# Fitting an antibody Fv to a bacterial DNA polymerase subunit beta

The site on this bacterial DNA polymerase subunit beta poses a problem of mixed chemistry. Its helices and loops set aromatic and aliphatic side chains beside acidic and basic ones, so a binder has to cover greasy surface without stranding a charge away from water. All structures and binding outcomes here come from a model, and none has been measured.

Target sequence: MSRTFRDLSEEEIKKYREALVKREKERKKAVERRFHKAWDLVRKMSKILHEKYHAKEVIVFGSMIDLSCFNEWSDIDIAIVGIPDDLYFKAVAEILSMSEDFDIDIVDVESCSESLKKVIMEKGIRI

Starting Fv: VH: QVQLVQSGAEVKKPGSSVKVSCKASGGSLIFLTVSWVRQAPGQGLEWMGGIVSLLDITNYAQKFQGRVTITADESSAYMELSSLRSEDTAVYYCATSRNLRITSPFDYWGQGTLVTVSS VL: DIQMTQSPSTLSASVGDRVTITCRASQNGILDVAWYQQKPGKAPNLLIYKNSLLHTGVPSRFSGSGSGTEFTLTISSLQPDDLATYYCQQSNSGNTFGQGTKVEVK

This is the structural model for those sequences.
């Protein structure tokens, strides 16, 4: 646009504000759809990890716990307990192959730091 | 933000059941945890259980396991308490959290519903 | 579940006084404690979450602190509007509340 904000009429200012509100509303809806999609995917992953790979626990943590912390750049963060060592990398490879839309961060609880283990076990959601 | 409006006061006989509703206005419950907390006259707060509709997850305090059922849809949550006793006389609150952990702080509270159980 | 024990059960203080309420957990390792204010005949209101974070709209005279097994709510200068019962809550293992502290303003 060739005019500054100072030069805008009251009608033009109103339309500008309405466009910003509409854009933010659409962004929020897109984030909600992404959040729902992330949870749908993680439930499918959990089923595979439990049934095929014998995981004792699958735990979701990080921004997926709270929609207000979740955005268009957010990862899927999952932690795994009790997959047999000889199956672990095969399990990780299969889970990573299930999505191109999300970065997936997979943590083996039995080999992560004690501070991270505490956060996962105390603040995560078991699925 | 979401405002929570609960159903009206109820008087019940021992052995019966009560179902209290919690209606959200100005938003949806699907991305929230909804919990139920009760307070007997002159007593403290006691968590009963909660639900996360997005995940189809419920969790109940052990004291109420087997007597309480919590359900929700996108606009309302419900708590049903069965086999009522006089000690179940209390104000029942619904409360929400933006955190999907059922064990979480409660941001917003309904106005409360008095349930009186009298013989 | 983790038990939360508040002290004192009742306190009476004058306007302008500094008031401290203590909440002790039965087990070490509690990371998140919340504090609620409940005025007579009303629903509780969240004051403090995650031990020390002020909920939106809560006056700055309220503060929270603590770690491990001991947590405090402080009112730096008591006001008449602070007549209420205060509850702590832990959310790490179940949702358990302290028994409450009734604050009387005199």
């Amino acid at each position: 646009m060739s005019r500054t904000f100072r030069d805008l009429s009251e009608e033009e200012i109103k339309k500008y504000r309405e466009a910003l509100v509409k854009r933010e509303k659409e962004r929020k809806k897109a984030v909600e759809r992404r959040f729902h999609k992330a949870w749908d995917l993680v439930r499918k992953m959990s089923k595979i990890l439990h049934e095929k790979y014998h995981a004792k626990e699958v735990i979701v943590f990080g921004s997926m716990i709270d929609l207000s912390c979740f955005n268009e750049w957010s990862d899927i963060d999952i932690a795994i307990v009790g997959i047999p060592d000889d199956l672990y990398f095969k399990a990780v490879a299969e889970i990573l192959s299930m999505s191109e839309d999300f970065d997936i961060d997979i943590v083996d609880v039995e080999s992560c730091s004690e501070s991270l283990k505490k956060v996962i076990m105390e603040k995560g959601i078991r699925i | 933000q979401v405002q929570l409006v609960q159903s009206g006061a109820e008087v019940k006989k021992p052995g019966s059941s009560v179902k209290v509703s919690c209606k959200a206005s100005g938003g949806s419950l699907i991305f929230l945890t909804v919990s139920w907390v009760r307070q007997a006259p002159g007593q403290g707060l006691e968590w009963m259980g909660g639900i996360v509709s997005l995940l189809d997850i419920t969790n109940y305090a052990q004291k109420f396991q087997g007597r309480v059922t919590i359900t929700a849809d996108e606009s309302s949550a419900y708590m049903e308490l069965s086999s009522l006793r006089s000690e179940d006389t209390a104000v029942y609150y619904c409360a929400t959290s933006r955190n999907l952990r059922i064990t979480s702080p409660f941001d917003y509270w309904g106005q409360g519903t008095l349930v009186t159980v009298s013989s | 579940d983790i038990q939360m024990t508040q002290s004192p059960s009742t306190l009476s203080a004058s306007v302008g006084d500094r008031v401290t309420i203590t909440c002790r957990a039965s087990q070490n390792g509690i990371l998140d404690v919340a504090w609620y204010q409940q005025k007579p005949g009303k629903a509780p209101n969240l004051l403090i979450y995650k031990n020390s974070l002020l909920h939106t709209g809560v006056p700055s005279r309220f503060s929270g602190s603590g770690s491990g097994t001991e947590f405090t709510l402080t009112i730096s200068s008591l006001q008449p509007d602070d007549l209420a019962t205060y509850y702590c809550q832990q959310s790490n293992s179940g949702n358990t509340f302290g028994q409450g502290t009734k604050v009387e303003v005199k």

Numbering runs sequentially along each chain, without an antibody numbering scheme. Binder residues are labelled heavy or light, and all others belong to the target. Each variant is compared with the parent sequence, meaning the best design up to that point.

## Heavy L55D and heavy R98Y

Heavy Leu55, in CDR-H2, rests on Trp39 and Ile125, while heavy Arg98, in CDR-H3, only grazes the stretch from Ile65 to Ser68. With aspartate and tyrosine in their places, the variant underperforms badly in silico. The model cannot place it reliably. A carboxylate against two nonpolar side chains is a plausible cause, though the tyrosine may contribute.

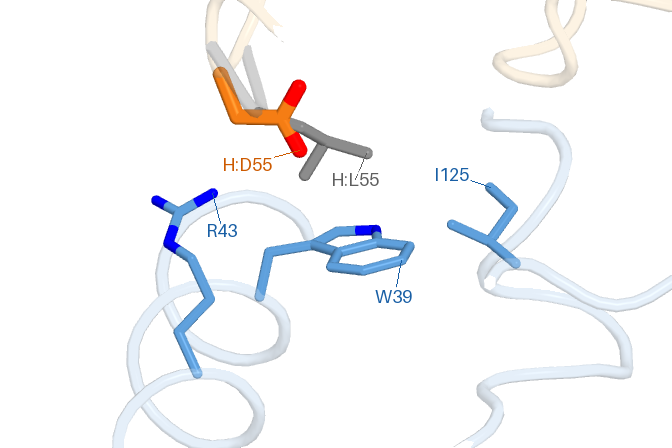
Heavy L55D laid onto the parent's pose near Trp39, Arg43 and Ile125, with the old side chain gray, the new one orange and target residues blue. Throughout, dashed lines are the polar contacts of just the one model drawn; the description keeps to bonds found in a majority of the models.

## Heavy R98S and heavy P105Y

Both mutations fall in CDR-H3, where heavy Arg98 skims the target and heavy Pro105 makes no lasting contact. This variant outperforms in silico and becomes the parent sequence. Heavy Ser98 hydrogen-bonds to Asp66 and Ser68 and pairs its backbone with that of Leu67. Heavy Tyr105 also bonds to Asp66, and heavy Asn99 settles against it. The two hydroxyls probably suit this polar stretch, although their contributions cannot be separated.

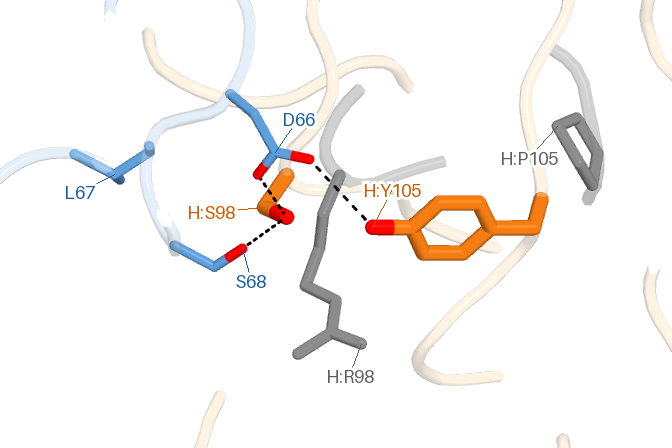
Heavy R98S and P105Y with Asp66, Leu67 and Ser68.

## Heavy L100D and light I30L

Heavy Leu100, in CDR-H3, nestles against Phe35, Trp39 and Ile65, with a main-chain hydrogen bond to Ile65. Light Ile30, in CDR-L1, lies on Lys118 and Glu122, its backbone bonded to Lys123. The pair of mutations underperforms by a wide margin in silico, and no dependable pose emerges. The light-chain change is conservative, so I suspect the cost of burying aspartate in a hydrophobic cluster.

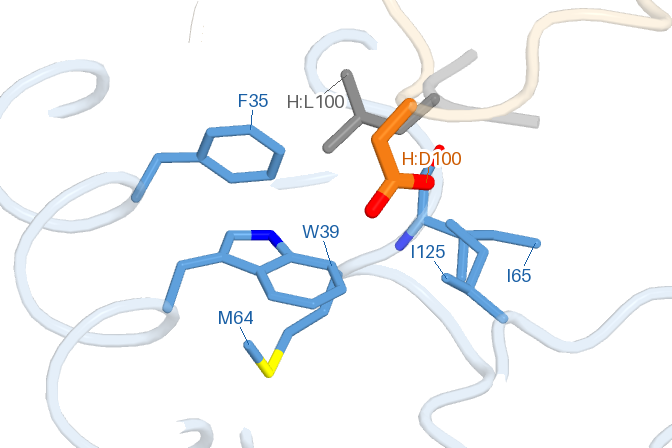
Heavy L100D superposed on the parent's pose among Phe35, Trp39, Met64, Ile65 and Ile125.

## Heavy S98W and light I30M

Tryptophan replaces heavy Ser98, the partner of Asp66, Leu67 and Ser68, and methionine replaces light Ile30 at Lys118, Glu122 and Lys123. In silico the variant severely underperforms, with its placement uncertain. An indole may fit poorly where the small hydroxyl sits. However, both substitutions of light Ile30 occur in poor variants, so that position cannot be cleared.

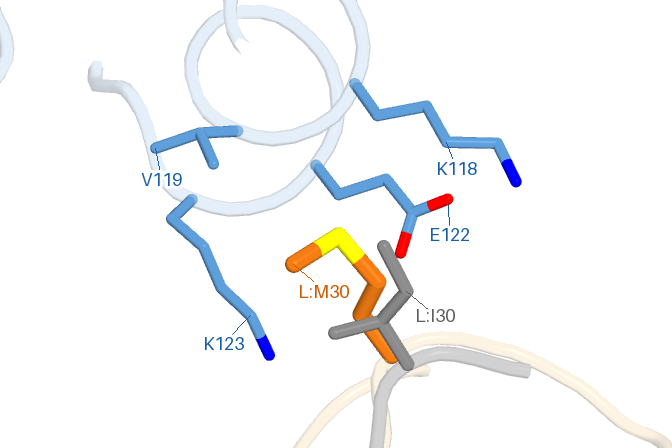
Light I30M beside Lys118, Val119, Glu122 and Lys123.

## Heavy S98A and heavy L100I

These mutations remove the hydroxyl that bonds to Asp66 and Ser68 and move the branch point of the leucine touching Phe35, Trp39 and Ile65. The variant underperforms in silico. Both main-chain bonds survive, heavy Ile100 additionally reaches Ile125, and light Lys50 forms a salt bridge with Asp66. These gains apparently fail to offset the lost serine hydrogen bonds, or else isoleucine fits less comfortably.

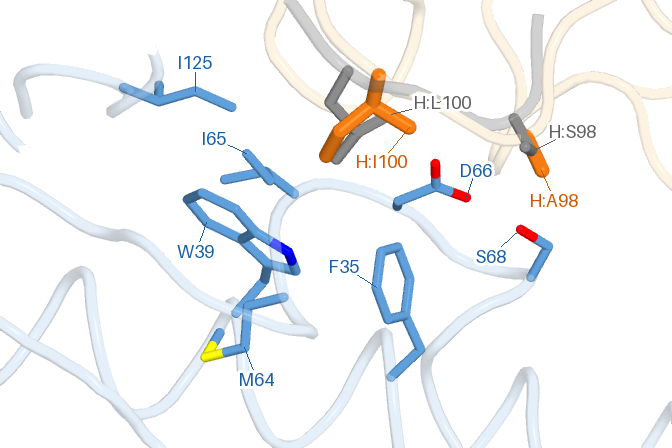
Heavy L100I and S98A with Phe35, Trp39, Met64, Ile65, Asp66, Ser68 and Ile125.

## Heavy N99Y and light D32V

Heavy Asn99 hydrogen-bonds to Asp66, and light Asp32, in CDR-L1, forms a salt bridge with Lys123. Changing them to tyrosine and valine gives a variant that greatly underperforms in silico. There is no trustworthy complex to inspect. Valine cannot pair with the lysine's charge and tyrosine may crowd Asp66, so either could be responsible.

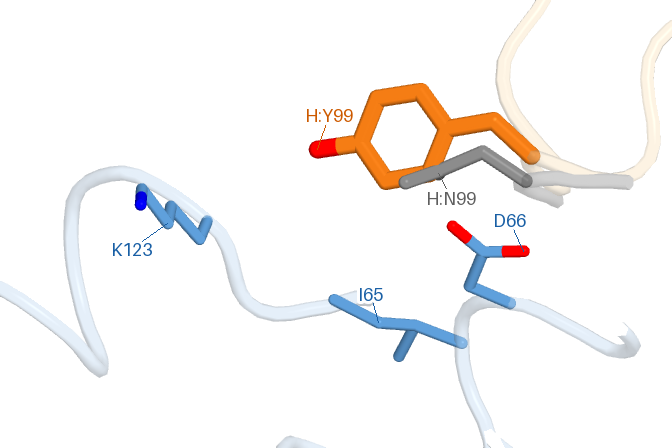
Heavy N99Y near Ile65, Asp66 and Lys123.

## Heavy S98R and heavy Y105A

Heavy Ser98, bonded to Asp66 and Ser68, reverts to arginine, and heavy Tyr105, also bonded to Asp66, shrinks to alanine. The result underperforms sharply in silico. The arginine keeps the backbone bond to Leu67 and leans on Ser68 but forms no salt bridge with Asp66, while the alanine has no steady contact. This supports the idea that the two hydroxyls, taken together, anchor the loop.

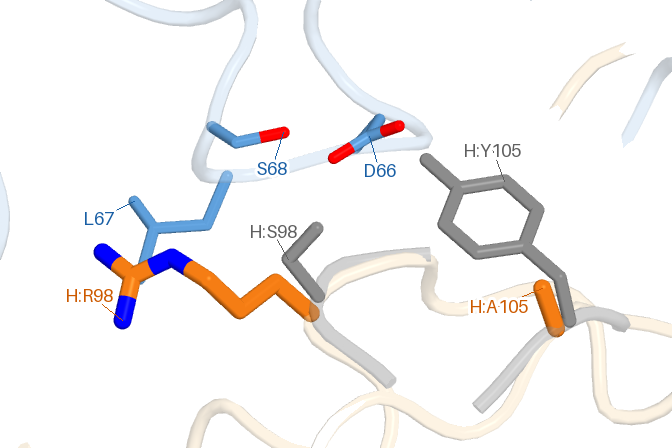
Heavy S98R and Y105A with Asp66, Leu67 and Ser68.

## Heavy D107E and light S91D

Neither heavy Asp107, in CDR-H3, nor light Ser91, in CDR-L3, touches the target consistently. With glutamate and aspartate there, the variant outperforms in silico, and both mutations are carried forward. Light Asp91 adds a salt bridge to Lys123, whereas heavy Glu107 stays out of contact. Light Leu31 takes over from light Ile30 on Lys118 and Glu122 and also meets Lys123, while heavy Asn99 eases off Asp66. The new charge pair is the likeliest explanation, though it is not tested alone.

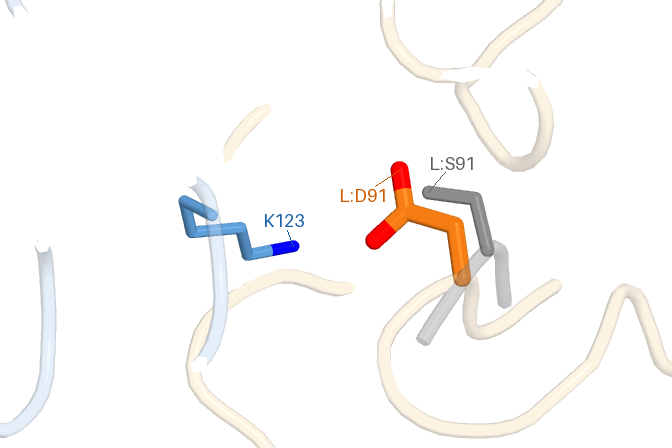
Light S91D beside Lys123.

## Heavy L55F and light D32E

Heavy Leu55, on Trp39 and Ile125, becomes aromatic, and light Asp32, paired with Lys123, grows by a methylene. This combination underperforms in silico. Heavy Phe55 keeps the same partners, but its neighbour heavy Leu54 loses Phe35 and His36. Light Glu32 touches Lys123 without the salt bridge, and light Leu31 leaves Lys118. CDR-H3 gains contacts with Ile65 and Asp66, yet the ring may be nudging CDR-H2 out of place.

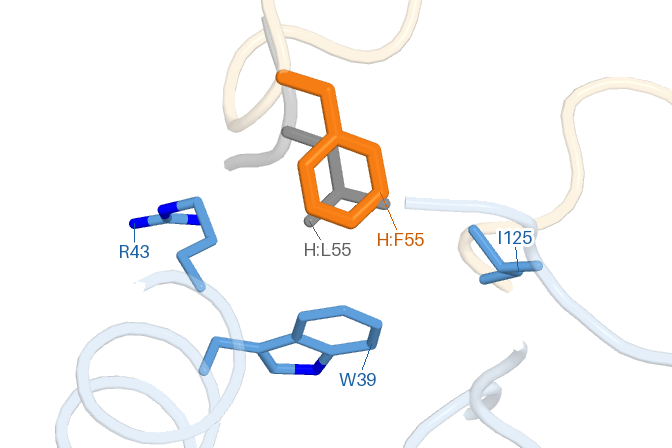
Heavy L55F near Trp39, Arg43 and Ile125.

## Heavy F31E and heavy Y105F

Heavy Phe31, in CDR-H1, covers Glu32, Phe35, His36 and Leu67, while heavy Tyr105 only brushes Asp66 in this parent. Substituting glutamate and phenylalanine makes the variant underperform drastically in silico, and its position on the target is unresolved. The glutamate is the stronger suspect, since it gives up aromatic packing and would put a negative charge beside the target's Glu32.

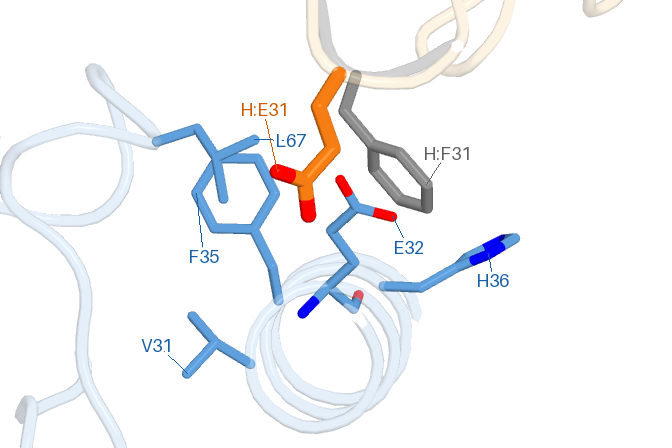
Heavy F31E overlaid on the parent's pose near the target's Val31, Glu32, Phe35, His36 and Leu67.

## Heavy N99A and heavy R101G

Heavy Asn99 now makes only glancing contact with Ile65 and Asp66, and heavy Arg101, in CDR-H3, lies against Lys123 despite their like charges. Cut back to alanine and glycine, the variant underperforms by a large margin in silico. No convincing pose remains. Any relief from repulsion is perhaps outweighed by lost packing and a floppier loop.

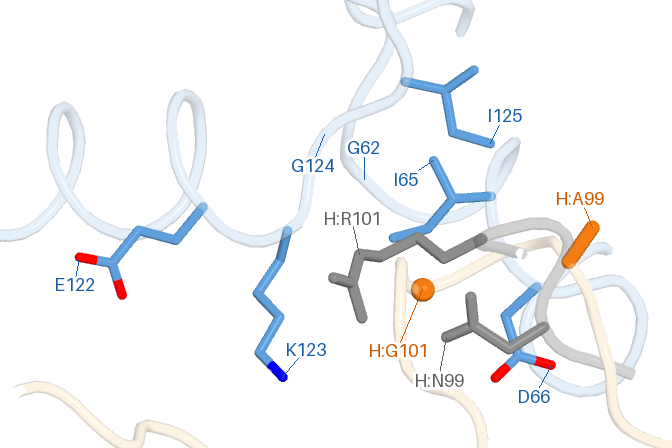
Heavy R101G and N99A laid onto the parent's pose, with Gly62, Ile65, Asp66 and Glu122 through Ile125.

## Heavy R101Y and light D32W

Aromatic rings replace two neighbours of Lys123: heavy Arg101, which rests against it, and light Asp32, which pairs with its charge. In silico this variant underperforms steeply, and the model settles on no reliable arrangement. The rings may crowd the lysine while removing one of its counter-charges.

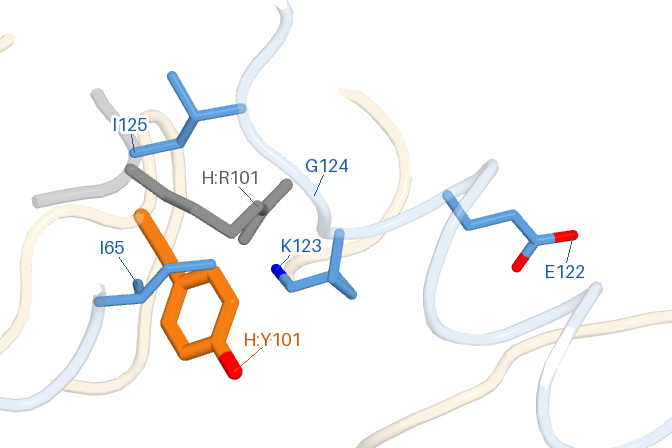
Heavy R101Y near Ile65, Glu122, Lys123, Gly124 and Ile125.

## Heavy V52S and heavy L54F

In CDR-H2, heavy Val52 has no stable target contact, while heavy Leu54 sits on Phe35, His36 and Trp39 with its backbone bonded to Arg43. The variant outperforms in silico and takes over as the parent sequence. Heavy Phe54 keeps all those partners, and heavy Ser52 touches none. Elsewhere, heavy Asn99 regains its hydrogen bond to Asp66 and heavy Arg101 meets Ile65. A ring may fill this aromatic patch better, though the serine could help by adjusting the loop.

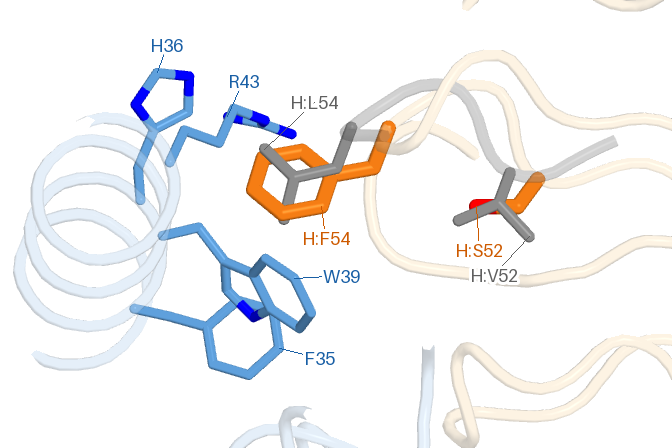
Heavy L54F and V52S with Phe35, His36, Trp39 and Arg43.

## Heavy R101K and light L31R

Heavy Arg101 now lies along Ile65, Lys123 and Ile125 and bonds to the Glu122 backbone. Light Leu31, in CDR-L1, spans Lys118, Val119, Glu122 and Lys123. Introducing lysine and arginine yields a variant that strongly underperforms in silico. Heavy Lys101 loses Ile65 and bonds to the Gly124 backbone instead. Light Arg31 gains a salt bridge with Glu122 but gives up Val119 and Lys123, and heavy Asn99 and heavy Tyr105 lose their bonds to Asp66. One new ion pair seemingly cannot repay these losses.

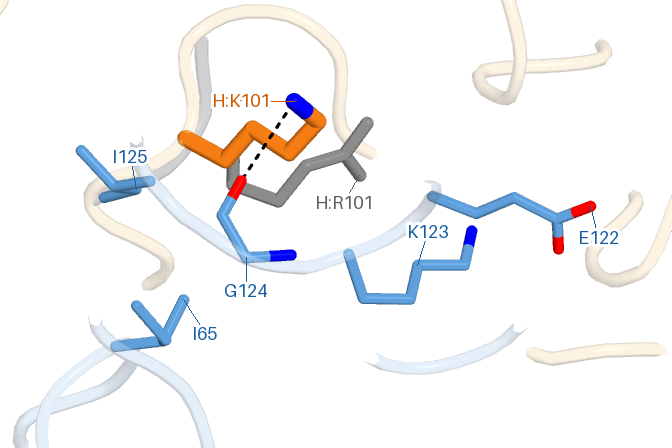
Heavy R101K near Ile65, Glu122, Lys123, Gly124 and Ile125.

## Heavy L29F and light D32E

Heavy Leu29, in CDR-H1, has no persistent target contact, and light Asp32 both touches Lys123 and pairs with its charge. The variant roughly matches its parent in silico, so the parent sequence stays. Heavy Phe29 remains off the target, light Glu32 again lacks the salt bridge, and heavy Ser28 gains a hydrogen bond to the target's Glu32. That bridge may be dispensable when light Asp91 is present. This points toward heavy L55F in the earlier pairing, although the backgrounds differ.

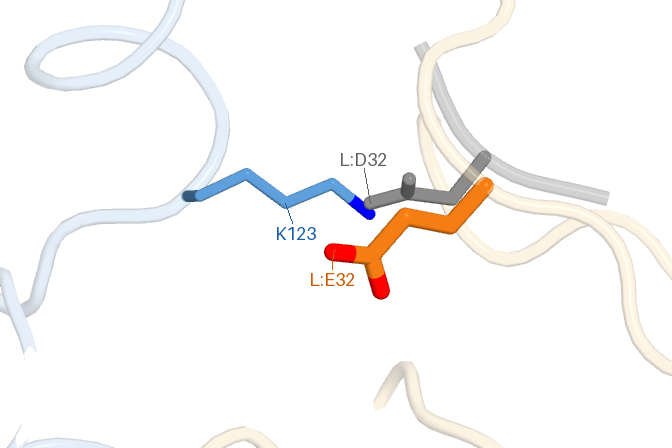
Light D32E beside Lys123.

## The resulting design

The best design carries heavy V52S, L54F, R98S, P105Y and D107E, together with light S91D. It far outperforms the starting Fv in silico, and its interface is predicted with confidence.

Best sequence: VH: QVQLVQSGAEVKKPGSSVKVSCKASGGSLIFLTVSWVRQAPGQGLEWMGGISSFLDITNYAQKFQGRVTITADESSAYMELSSLRSEDTAVYYCATSSNLRITSYFEYWGQGTLVTVSS VL: DIQMTQSPSTLSASVGDRVTITCRASQNGILDVAWYQQKPGKAPNLLIYKNSLLHTGVPSRFSGSGSGTEFTLTISSLQPDDLATYYCQQDNSGNTFGQGTKVEVK

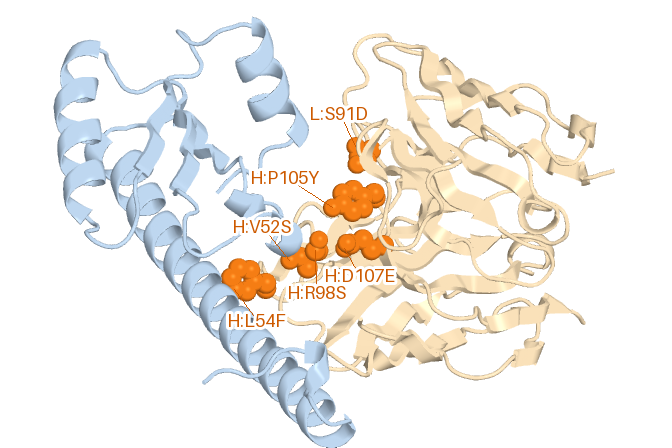
The whole complex, with the target pale blue, the binder pale orange and side chains that differ from the start as orange spheres.

## What this target wants

Because the mutations come in pairs, these preferences are inferences. The predictions favor hydrophobic cover over Phe35, His36, Trp39, Ile65 and Ile125, supplied by phenylalanines at heavy 31 and 54 and leucines at heavy 55 and 100. Around Asp66 and Ser68 they favor neutral hydrogen-bond donors: heavy Ser98, heavy Asn99 and heavy Tyr105. Main-chain bonds to Ile65 and Leu67 also hold CDR-H3 in place.

At Lys123 the predictions favor nearby carboxylates, at light 91 and 32, with light Leu31 lying across the adjoining helix. They also favor keeping heavy Arg101 despite its like charge, since every variant that replaces it fares much worse.

The changes to avoid, as modelled, are acids at heavy 31, 55 or 100, bulk at heavy 98, and nonpolar residues at light 32. An added salt bridge is not expected to help when it comes at the cost of existing packing and hydrogen bonds.